# Mutating a minibinder against a plant helical domain

The target belongs to the tetratricopeptide-like helical domain superfamily and comes from the Brassicaceae, the mustard family. The sequence used here may be one domain of a larger protein.

Target sequence: MDMSGEGAAVLQRLEDALAVAEAEYLVKEARDVRLIIAQIHILQKNIDEALKSYEQLTKEDPKDFRPYLCSETTSIFGMIVNHK

The site is mostly helical and mixes nonpolar side chains with polar and charged ones. A 93-residue minibinder meets it mainly through its first and fourth helices.

Starting binder: SISEDEAKDAFIAFHLLLIIIYLAKMGKENGDEEEARKEIREIIKNASPRVRKILIKLIKELKKSGEDPFEFLRKIHKKLVKKFKKFLKELEQ

Backbone model:
């Protein structure tokens, strides 16, 4: 499956949404958008960038389980791919 | 017991579902629901047939459950991680 073209289009809209949320100091909304941008990085095979985003989001708000779930899924899938 | 290809399909489906949930949320909050639905349809259309089947099943389950989308995602995550860990153990054969 190749989602790179669809990912690029959605990524632009999400980056625009992030800029607006940051300019308006909407911290919670900005976190939501940052998380989704990280998902697009996964689909574009930018795995390290996605993992960095999840780690930063977790450090900033340890009570938010969402970036942790994404990081755990990504990390354990990476072990599956490389275990052979 | 899950194959590596099944693990890949499930992994992709999980991340696409996350994107779909947030696109729907943003569309509702911003009054752009029709645009969000168009984007969601394109994501589902461009997924592989196997991933699309998983996505459609998960979306139907979410709608039927009436659960908060994030609580649904936590349940899916737990099942996926459990299956992935079992797969890794089975590779020790």
């Amino acid at each position: 499956m190749d989602m790179s073209g669809e990912g690029a289009a959605v990524l632009q809209r999400l980056e625009d949404a992030l800029a607006v949320a940051e300019a308006e100091y909407l911290v919670k909304e900005a976190r939501d958008v940052r998380l989704i941008i990280a998902q697009i990085h996964i689909l574009q095979k930018n795995i390290d960038e996605a993992l960095k985003s999840y780690e930063q989001l977790t450090k900033e708000d340890p009570k938010d389980f969402r970036p942790y779930l994404c990081s755990e899924t990504t990390s354990i899938f990476g072990m599956i791919v490389n275990h052979k | 017991s899950i194959s590596e290809d099944e693990a890949k399909d499930a992994f992709i489906a999980f991340h696409l579902l996350l994107i779909i949930i947030y696109l729907a949320k943003m569309g509702k909050e911003n009054g752009d629901e029709e645009e969000a639905r168009k984007e969601i349809r394109e994501i589902i259309k461009n997924a592989s047939p196997r991933v699309r089947k998983i996505l459609i099943k998960l979306i139907k389950e979410l709608k039927k459950s009436g659960e908060d989308p994030f609580e649904f995602l936590r349940k899916i995550h737990k099942k996926l991680v459990k299956k992935f860990k079992k797969f890794l153990k089975e590779l020790e054969q």

All structures and outcomes here are computed, and none has been tested by experiment. Each variant mutates the binder and is compared with the parent sequence, meaning the best design so far.

## 1. R74F

Binder R74, in helix 4, rests against target F65 and L69. Once R74F is introduced, the predicted interaction stays about the same.

The phenylalanine keeps L69 but loses F65. Arginine has a long nonpolar stem, and a ring may be an adequate substitute for it here. The parent sequence keeps R74.

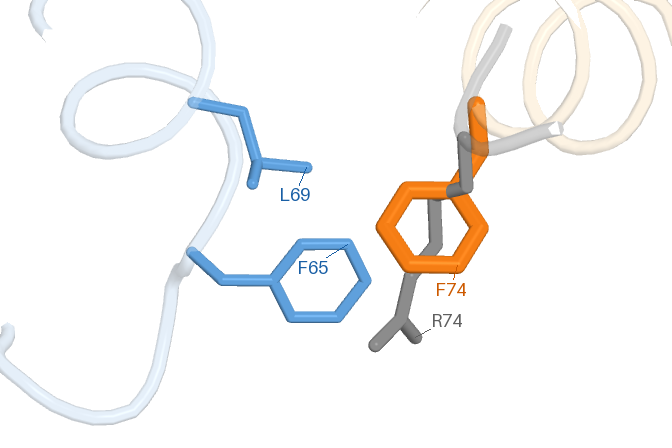
R74F beside target F65 and L69, with the old side chain in gray, the new one in orange and target residues in blue. These views use one predicted model apiece and draw its polar contacts as dashes; the description keeps to bonds found in a majority of the models.

## 2. R74I

The same arginine, touching target F65 and L69, now becomes a branched aliphatic residue. The short version for R74I: likely no change in binding.

Isoleucine also touches only L69. Elsewhere, binder Y22 trades target L35 and its hydrogen bond to R66 for contact with L14, and the salt bridge from binder E4 to target K84 disappears. Extra hydrophobicity seems to buy nothing, and R74 stays.

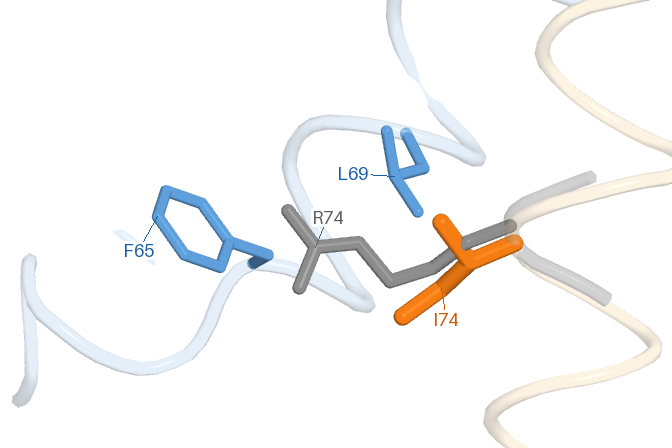
R74I with target F65 and L69.

## 3. F11N

Binder F11, in helix 1, nestles among target I42, T73, T74 and F77. Bearing F11N, the binder is predicted to bind less strongly.

The variant cannot be placed on the target with confidence, so its contacts are unknown. A small polar amide is probably a poor replacement for a ring that bridges separate target helices. F11 is retained.

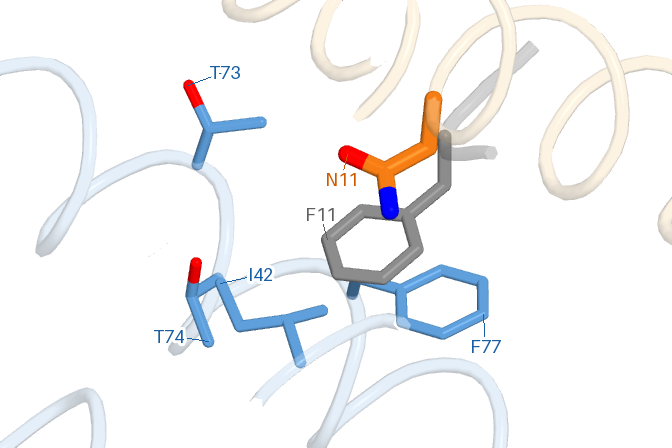
F11N with target I42, T73, T74 and F77.

## 4. L88A

Binder L88, late in helix 4, lies against target M79 and I80. With L88A, the binder is expected to stick far worse than the parent sequence.

Again, no reliable binding arrangement emerges. Alanine's methyl group presumably cannot cover this nonpolar patch as leucine does. L88 stays.

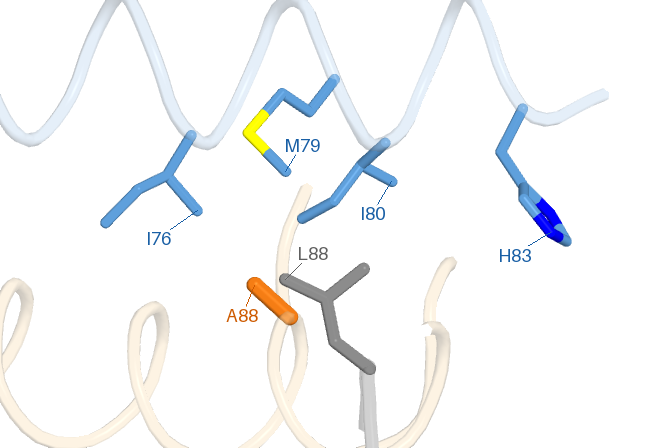
L88A with target I76, M79, I80 and H83.

## 5. A7S

Binder A7, in helix 1, only grazes target F77 and I80. Once A7S is introduced, the predicted interaction weakens.

The modelled placement is too uncertain to give contacts. A hydroxyl may be unwelcome beside these nonpolar residues, and serine also favors helices less than alanine does. The mutation is dropped.

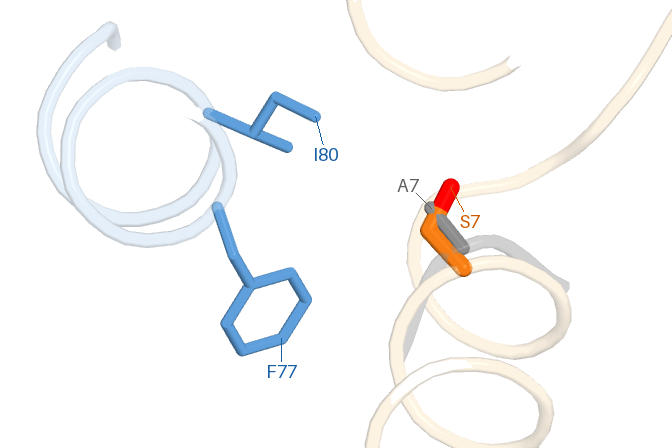
A7S with target F77 and I80.

## 6. A10L

Binder A10, in helix 1, has no consistent contact with the target. The short version for A10L: likely better binding.

Leucine makes no consistent contact either, and the salt bridge between binder E4 and target K84 is lost, so the contacts do not explain the gain. Better packing within the binder is one possibility. A10L enters the parent sequence.

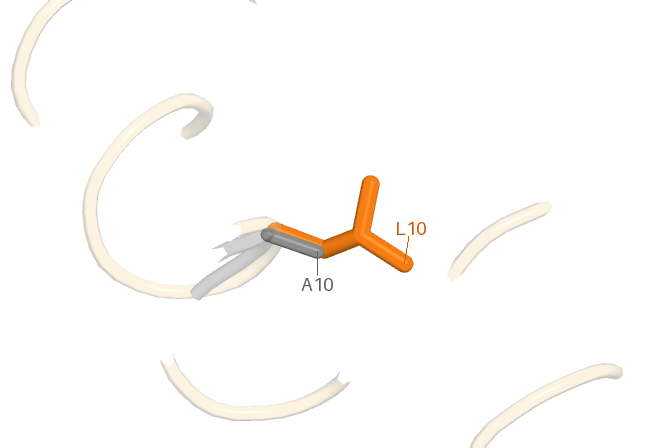
A10L, with no target residue near enough to be drawn.

## 7. V81L

Binder V81, in helix 4, touches target E72. Bearing V81L, the binder has about the same predicted binding strength.

Leucine reaches target T73 as well, and binder K85 gains a salt bridge to E72. However, binder H77 loses its hydrogen bond to E72, and nearby packing is reshuffled. The gains and losses may cancel. V81 stays.

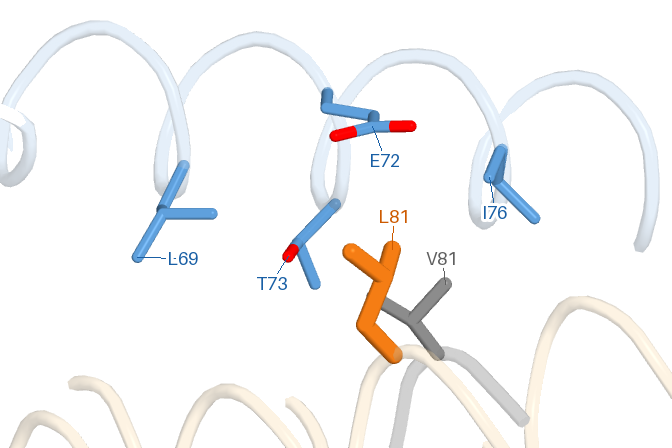
V81L with target L69, E72, T73 and I76.

## 8. F70D

Binder F70, in helix 4, leans on target R66. With F70D, the binder is predicted to stick far better than the parent sequence.

The aspartate touches target F65 instead. An acid could suit the neighborhood of target R66 and binder R74, although no salt bridge to the target appears. Meanwhile, binder Y22 loses its contact with target D32 and its hydrogen bond to R66. Like charges also draw together: binder K25 with target R66, and binder E29 with target D32. These contacts do not account for so large a gain. F70D joins A10L in the parent sequence.

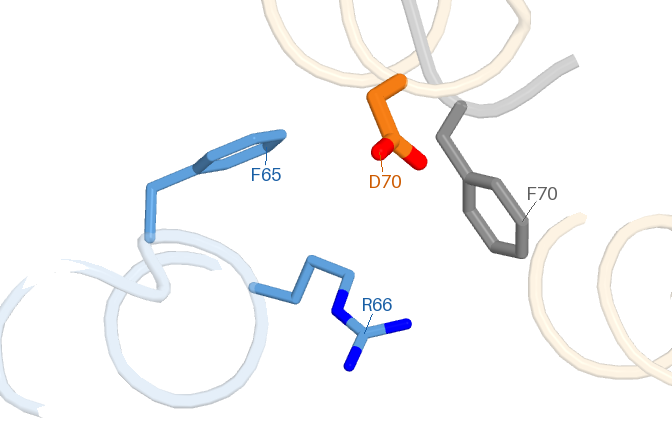
F70D with target F65 and R66.

## 9. D32E

Binder D32 sits in a loop and makes no lasting target contact. Once D32E is introduced, the predicted interaction is essentially unaltered.

The longer acid forms a salt bridge with target R13, and binder A47 picks up target M1. Salt bridges exposed to water often contribute little, which may be the case here. The binder keeps D32.

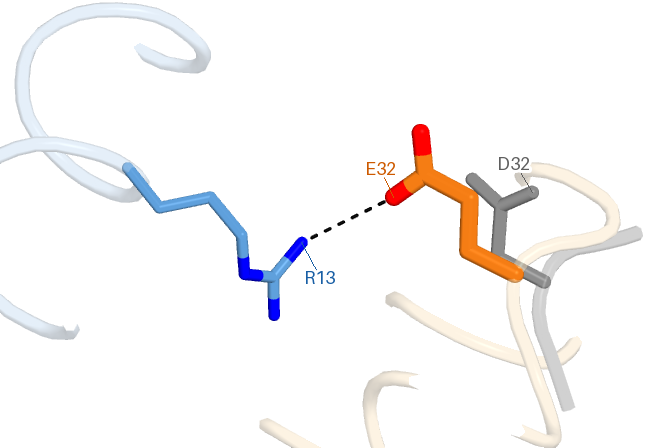
D32E with target R13.

## 10. K8A

Binder K8, in helix 1, lies against target F77. The short version for K8A: likely no change in binding.

Alanine still touches F77, suggesting that the part of the side chain nearest the backbone is enough and the charge is dispensable. K8 remains.

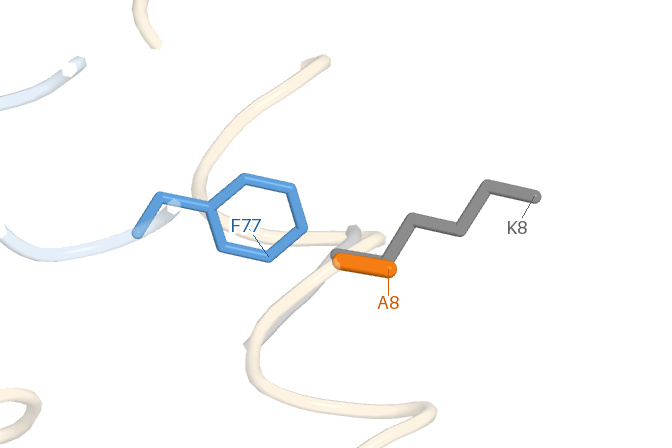
K8A with target F77.

## 11. H77N

Binder H77, in helix 4, touches target L69 and hydrogen-bonds to its backbone, as well as to E72 and T73. Bearing H77N, the binder is predicted to bind far less strongly.

Asparagine preserves the L69 and T73 interactions but loses the bond to E72. Binder L80 and F84 gain contact with T73, while Y22 leaves target L35. The E72 bond also vanished with V81L at no evident cost, so histidine's ring shape and reach probably matter beyond that bond. H77 is retained.

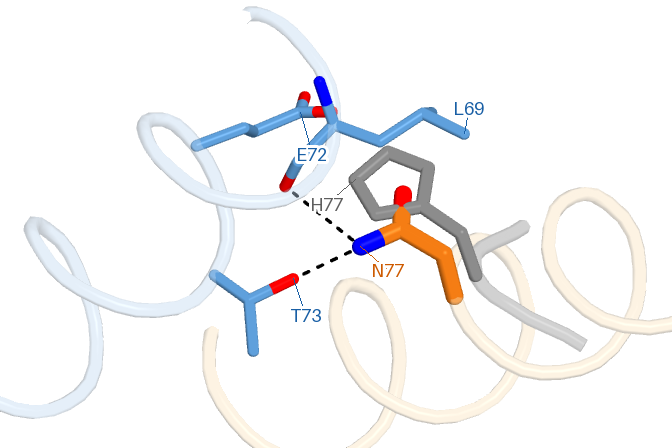
H77N with target L69, E72 and T73.

## 12. R74F

In the parent sequence carrying A10L/F70D, binder R74 touches target F65. With R74F, the binder is expected to stick worse than that parent.

The ring contacts L69 instead. Binder D70 loses target F65 and Y22 loses L35 and R66, although binder D32 gains a salt bridge to R13. R74 lies one helical turn from D70 and may now help to position it, which would explain why replacing the arginine was harmless earlier. A mutation's effect can depend on its background. R74 stays.

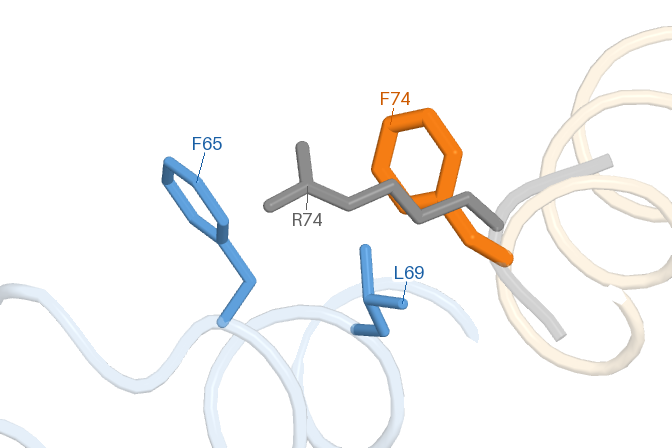
R74F with target F65 and L69.

## 13. E92D

Binder E92, at the end of helix 4, just brushes target H83. Once E92D is introduced, the predicted interaction remains much as it was.

Aspartate hydrogen-bonds to H83, but a bond between the likely mobile ends of two chains may be worth little. E92 is kept.

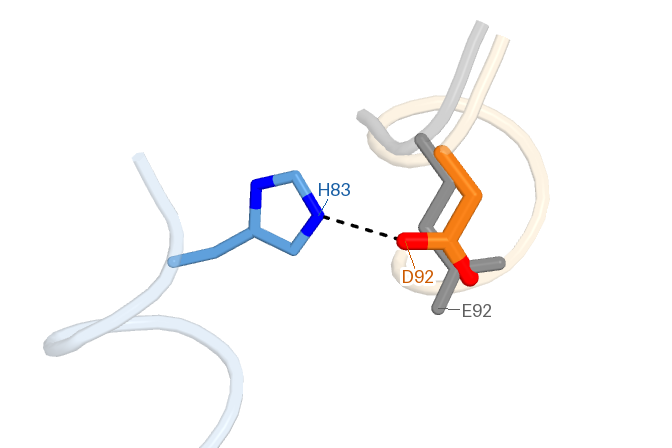
E92D with target H83.

## 14. M26L

Binder M26, in helix 1, contacts target V33. The short version for M26L: likely better binding.

Leucine keeps V33 and adds contact with target E29. Branched and less flexible than methionine, it may fit this surface more snugly while giving up less freedom on binding. The parent sequence now carries A10L/M26L/F70D.

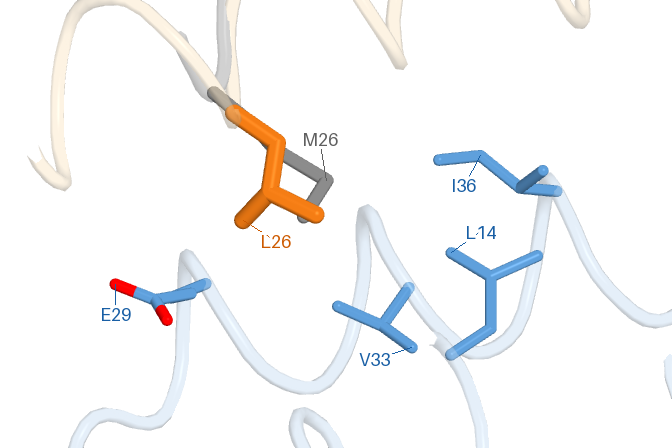
M26L with target L14, E29, V33 and I36.

## 15. H77N

In the updated parent sequence, binder H77 still touches target L69 and hydrogen-bonds to its backbone, E72 and T73. Bearing H77N, the binder has far weaker predicted binding.

Asparagine again misses E72. Binder F14, Y22 and E92 lose target T73, L35 and H83 respectively, while R74 gains L69 and F84 gains T73. Such scattered changes suggest that histidine helps seat the whole binder. H77 stays.

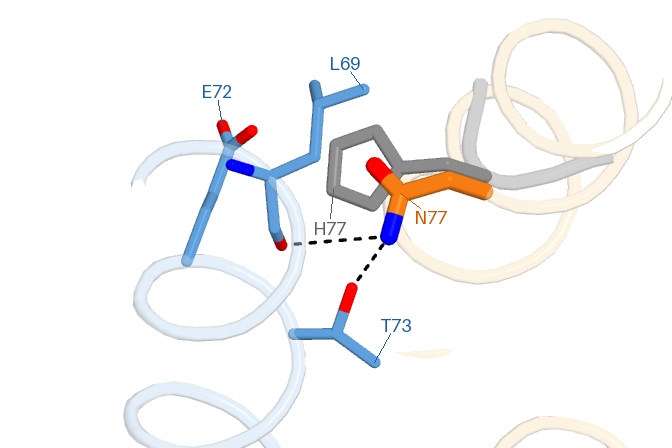
H77N with target L69, E72 and T73.

## 16. L18Q

Binder L18, in helix 1, lies against target Q39. With L18Q, the binder is predicted to stick worse than the parent sequence.

Glutamine keeps that contact and adds a hydrogen bond to Q39. Among other shifts, binder F14 loses target T73, and Y22 trades L35 and R66 for L14. The new bond may not repay the cost of stripping water from an amide and disturbing the packing. L18 is retained.

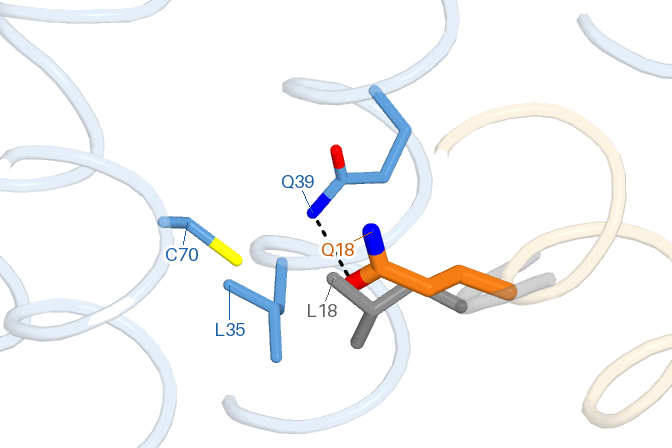
L18Q with target L35, Q39 and C70.

## 17. F87L

Binder F87, in helix 4, rests on target I80. Once F87L is introduced, the predicted interaction hardly changes.

Leucine touches I80 too, so the position appears to need no aromatic ring. F87 stays.

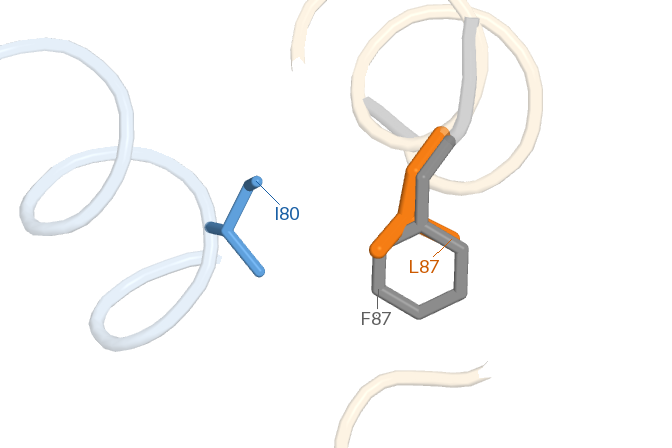
F87L with target I80.

## 18. H15E

Binder H15, in helix 1, hydrogen-bonds to target Q39 and touches I42 and L43. The short version for H15E: likely far worse binding.

Glutamate keeps only I42, and binder E92 loses target H83. Besides forfeiting the hydrogen bond, the mutation puts a negative charge among nonpolar side chains, which is probably costly. H15 is kept.

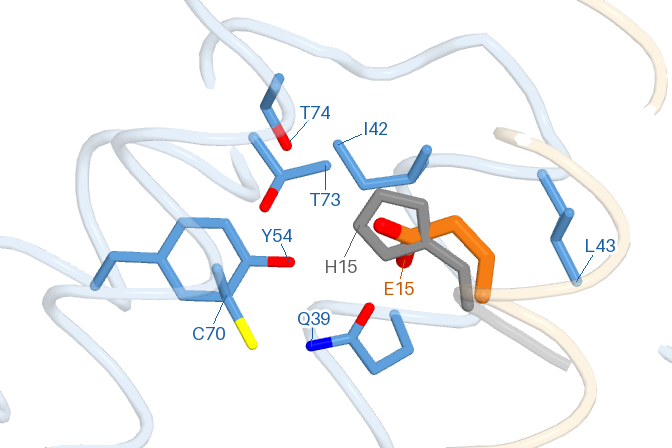
H15E with target Q39, I42, L43, Y54, C70, T73 and T74.

## 19. L88I

Binder L88 still covers target M79 and I80. Bearing L88I, the binder is predicted to bind with about the same strength.

Isoleucine preserves both contacts. Binder L16 gains target M1, while L91 loses a backbone hydrogen bond to H83 and E92 loses its contact there. Taken with L88A, this suggests that nonpolar bulk matters more than exact branching. L88 remains.

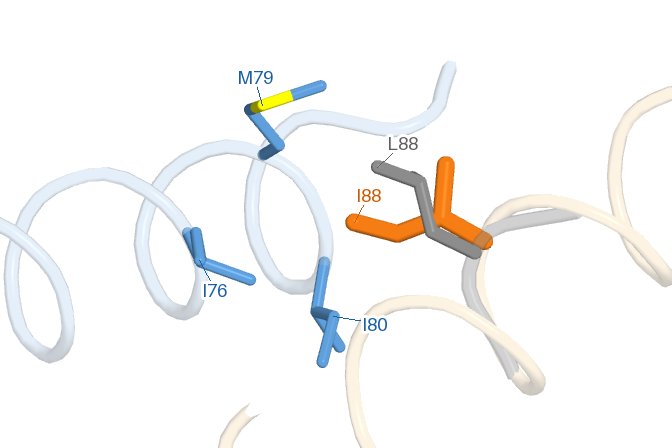
L88I with target I76, M79 and I80.

## The final design

The best design carries A10L/M26L/F70D. Its interface is modelled with confidence, and its predicted binding is far better than that of the starting binder.

Final sequence: SISEDEAKDLFIAFHLLLIIIYLAKLGKENGDEEEARKEIREIIKNASPRVRKILIKLIKELKKSGEDPDEFLRKIHKKLVKKFKKFLKELEQ

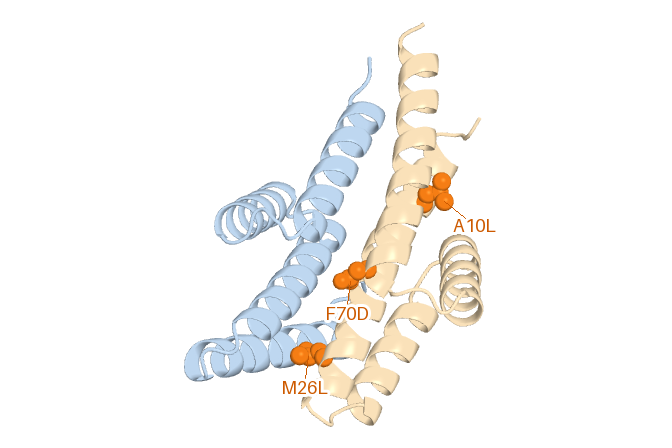
The whole final complex, with the target in pale blue, the binder in pale orange and side chains that differ from the start as orange spheres.

## What this target wants from a binder

The predictions favor histidines at binder positions 15 and 77, where packing combines with hydrogen bonding: H15 to target Q39, and H77 to the L69 backbone, E72 and T73. Around them, they favor nonpolar side chains: F11 among target I42, T73, T74 and F77, L18 against Q39, L26 against V33, and leucine or isoleucine at 88 over M79 and I80. Binder Y22 and F84 also make broad contacts, but neither was mutated.

Near target F65 and R66, the predictions prefer aspartate to phenylalanine at binder position 70, with R74 kept beside it. They also prefer leucine at position 10, despite its lack of target contact. Positions 8, 32, 81, 87 and 92 tolerate the substitutions tried.

The predictions argue against replacing either histidine as tried here, shrinking L88 to alanine, or putting polar side chains at binder positions 7, 11 and 18. They also show little reward for an added hydrogen bond or salt bridge alone, especially at the edge of the site.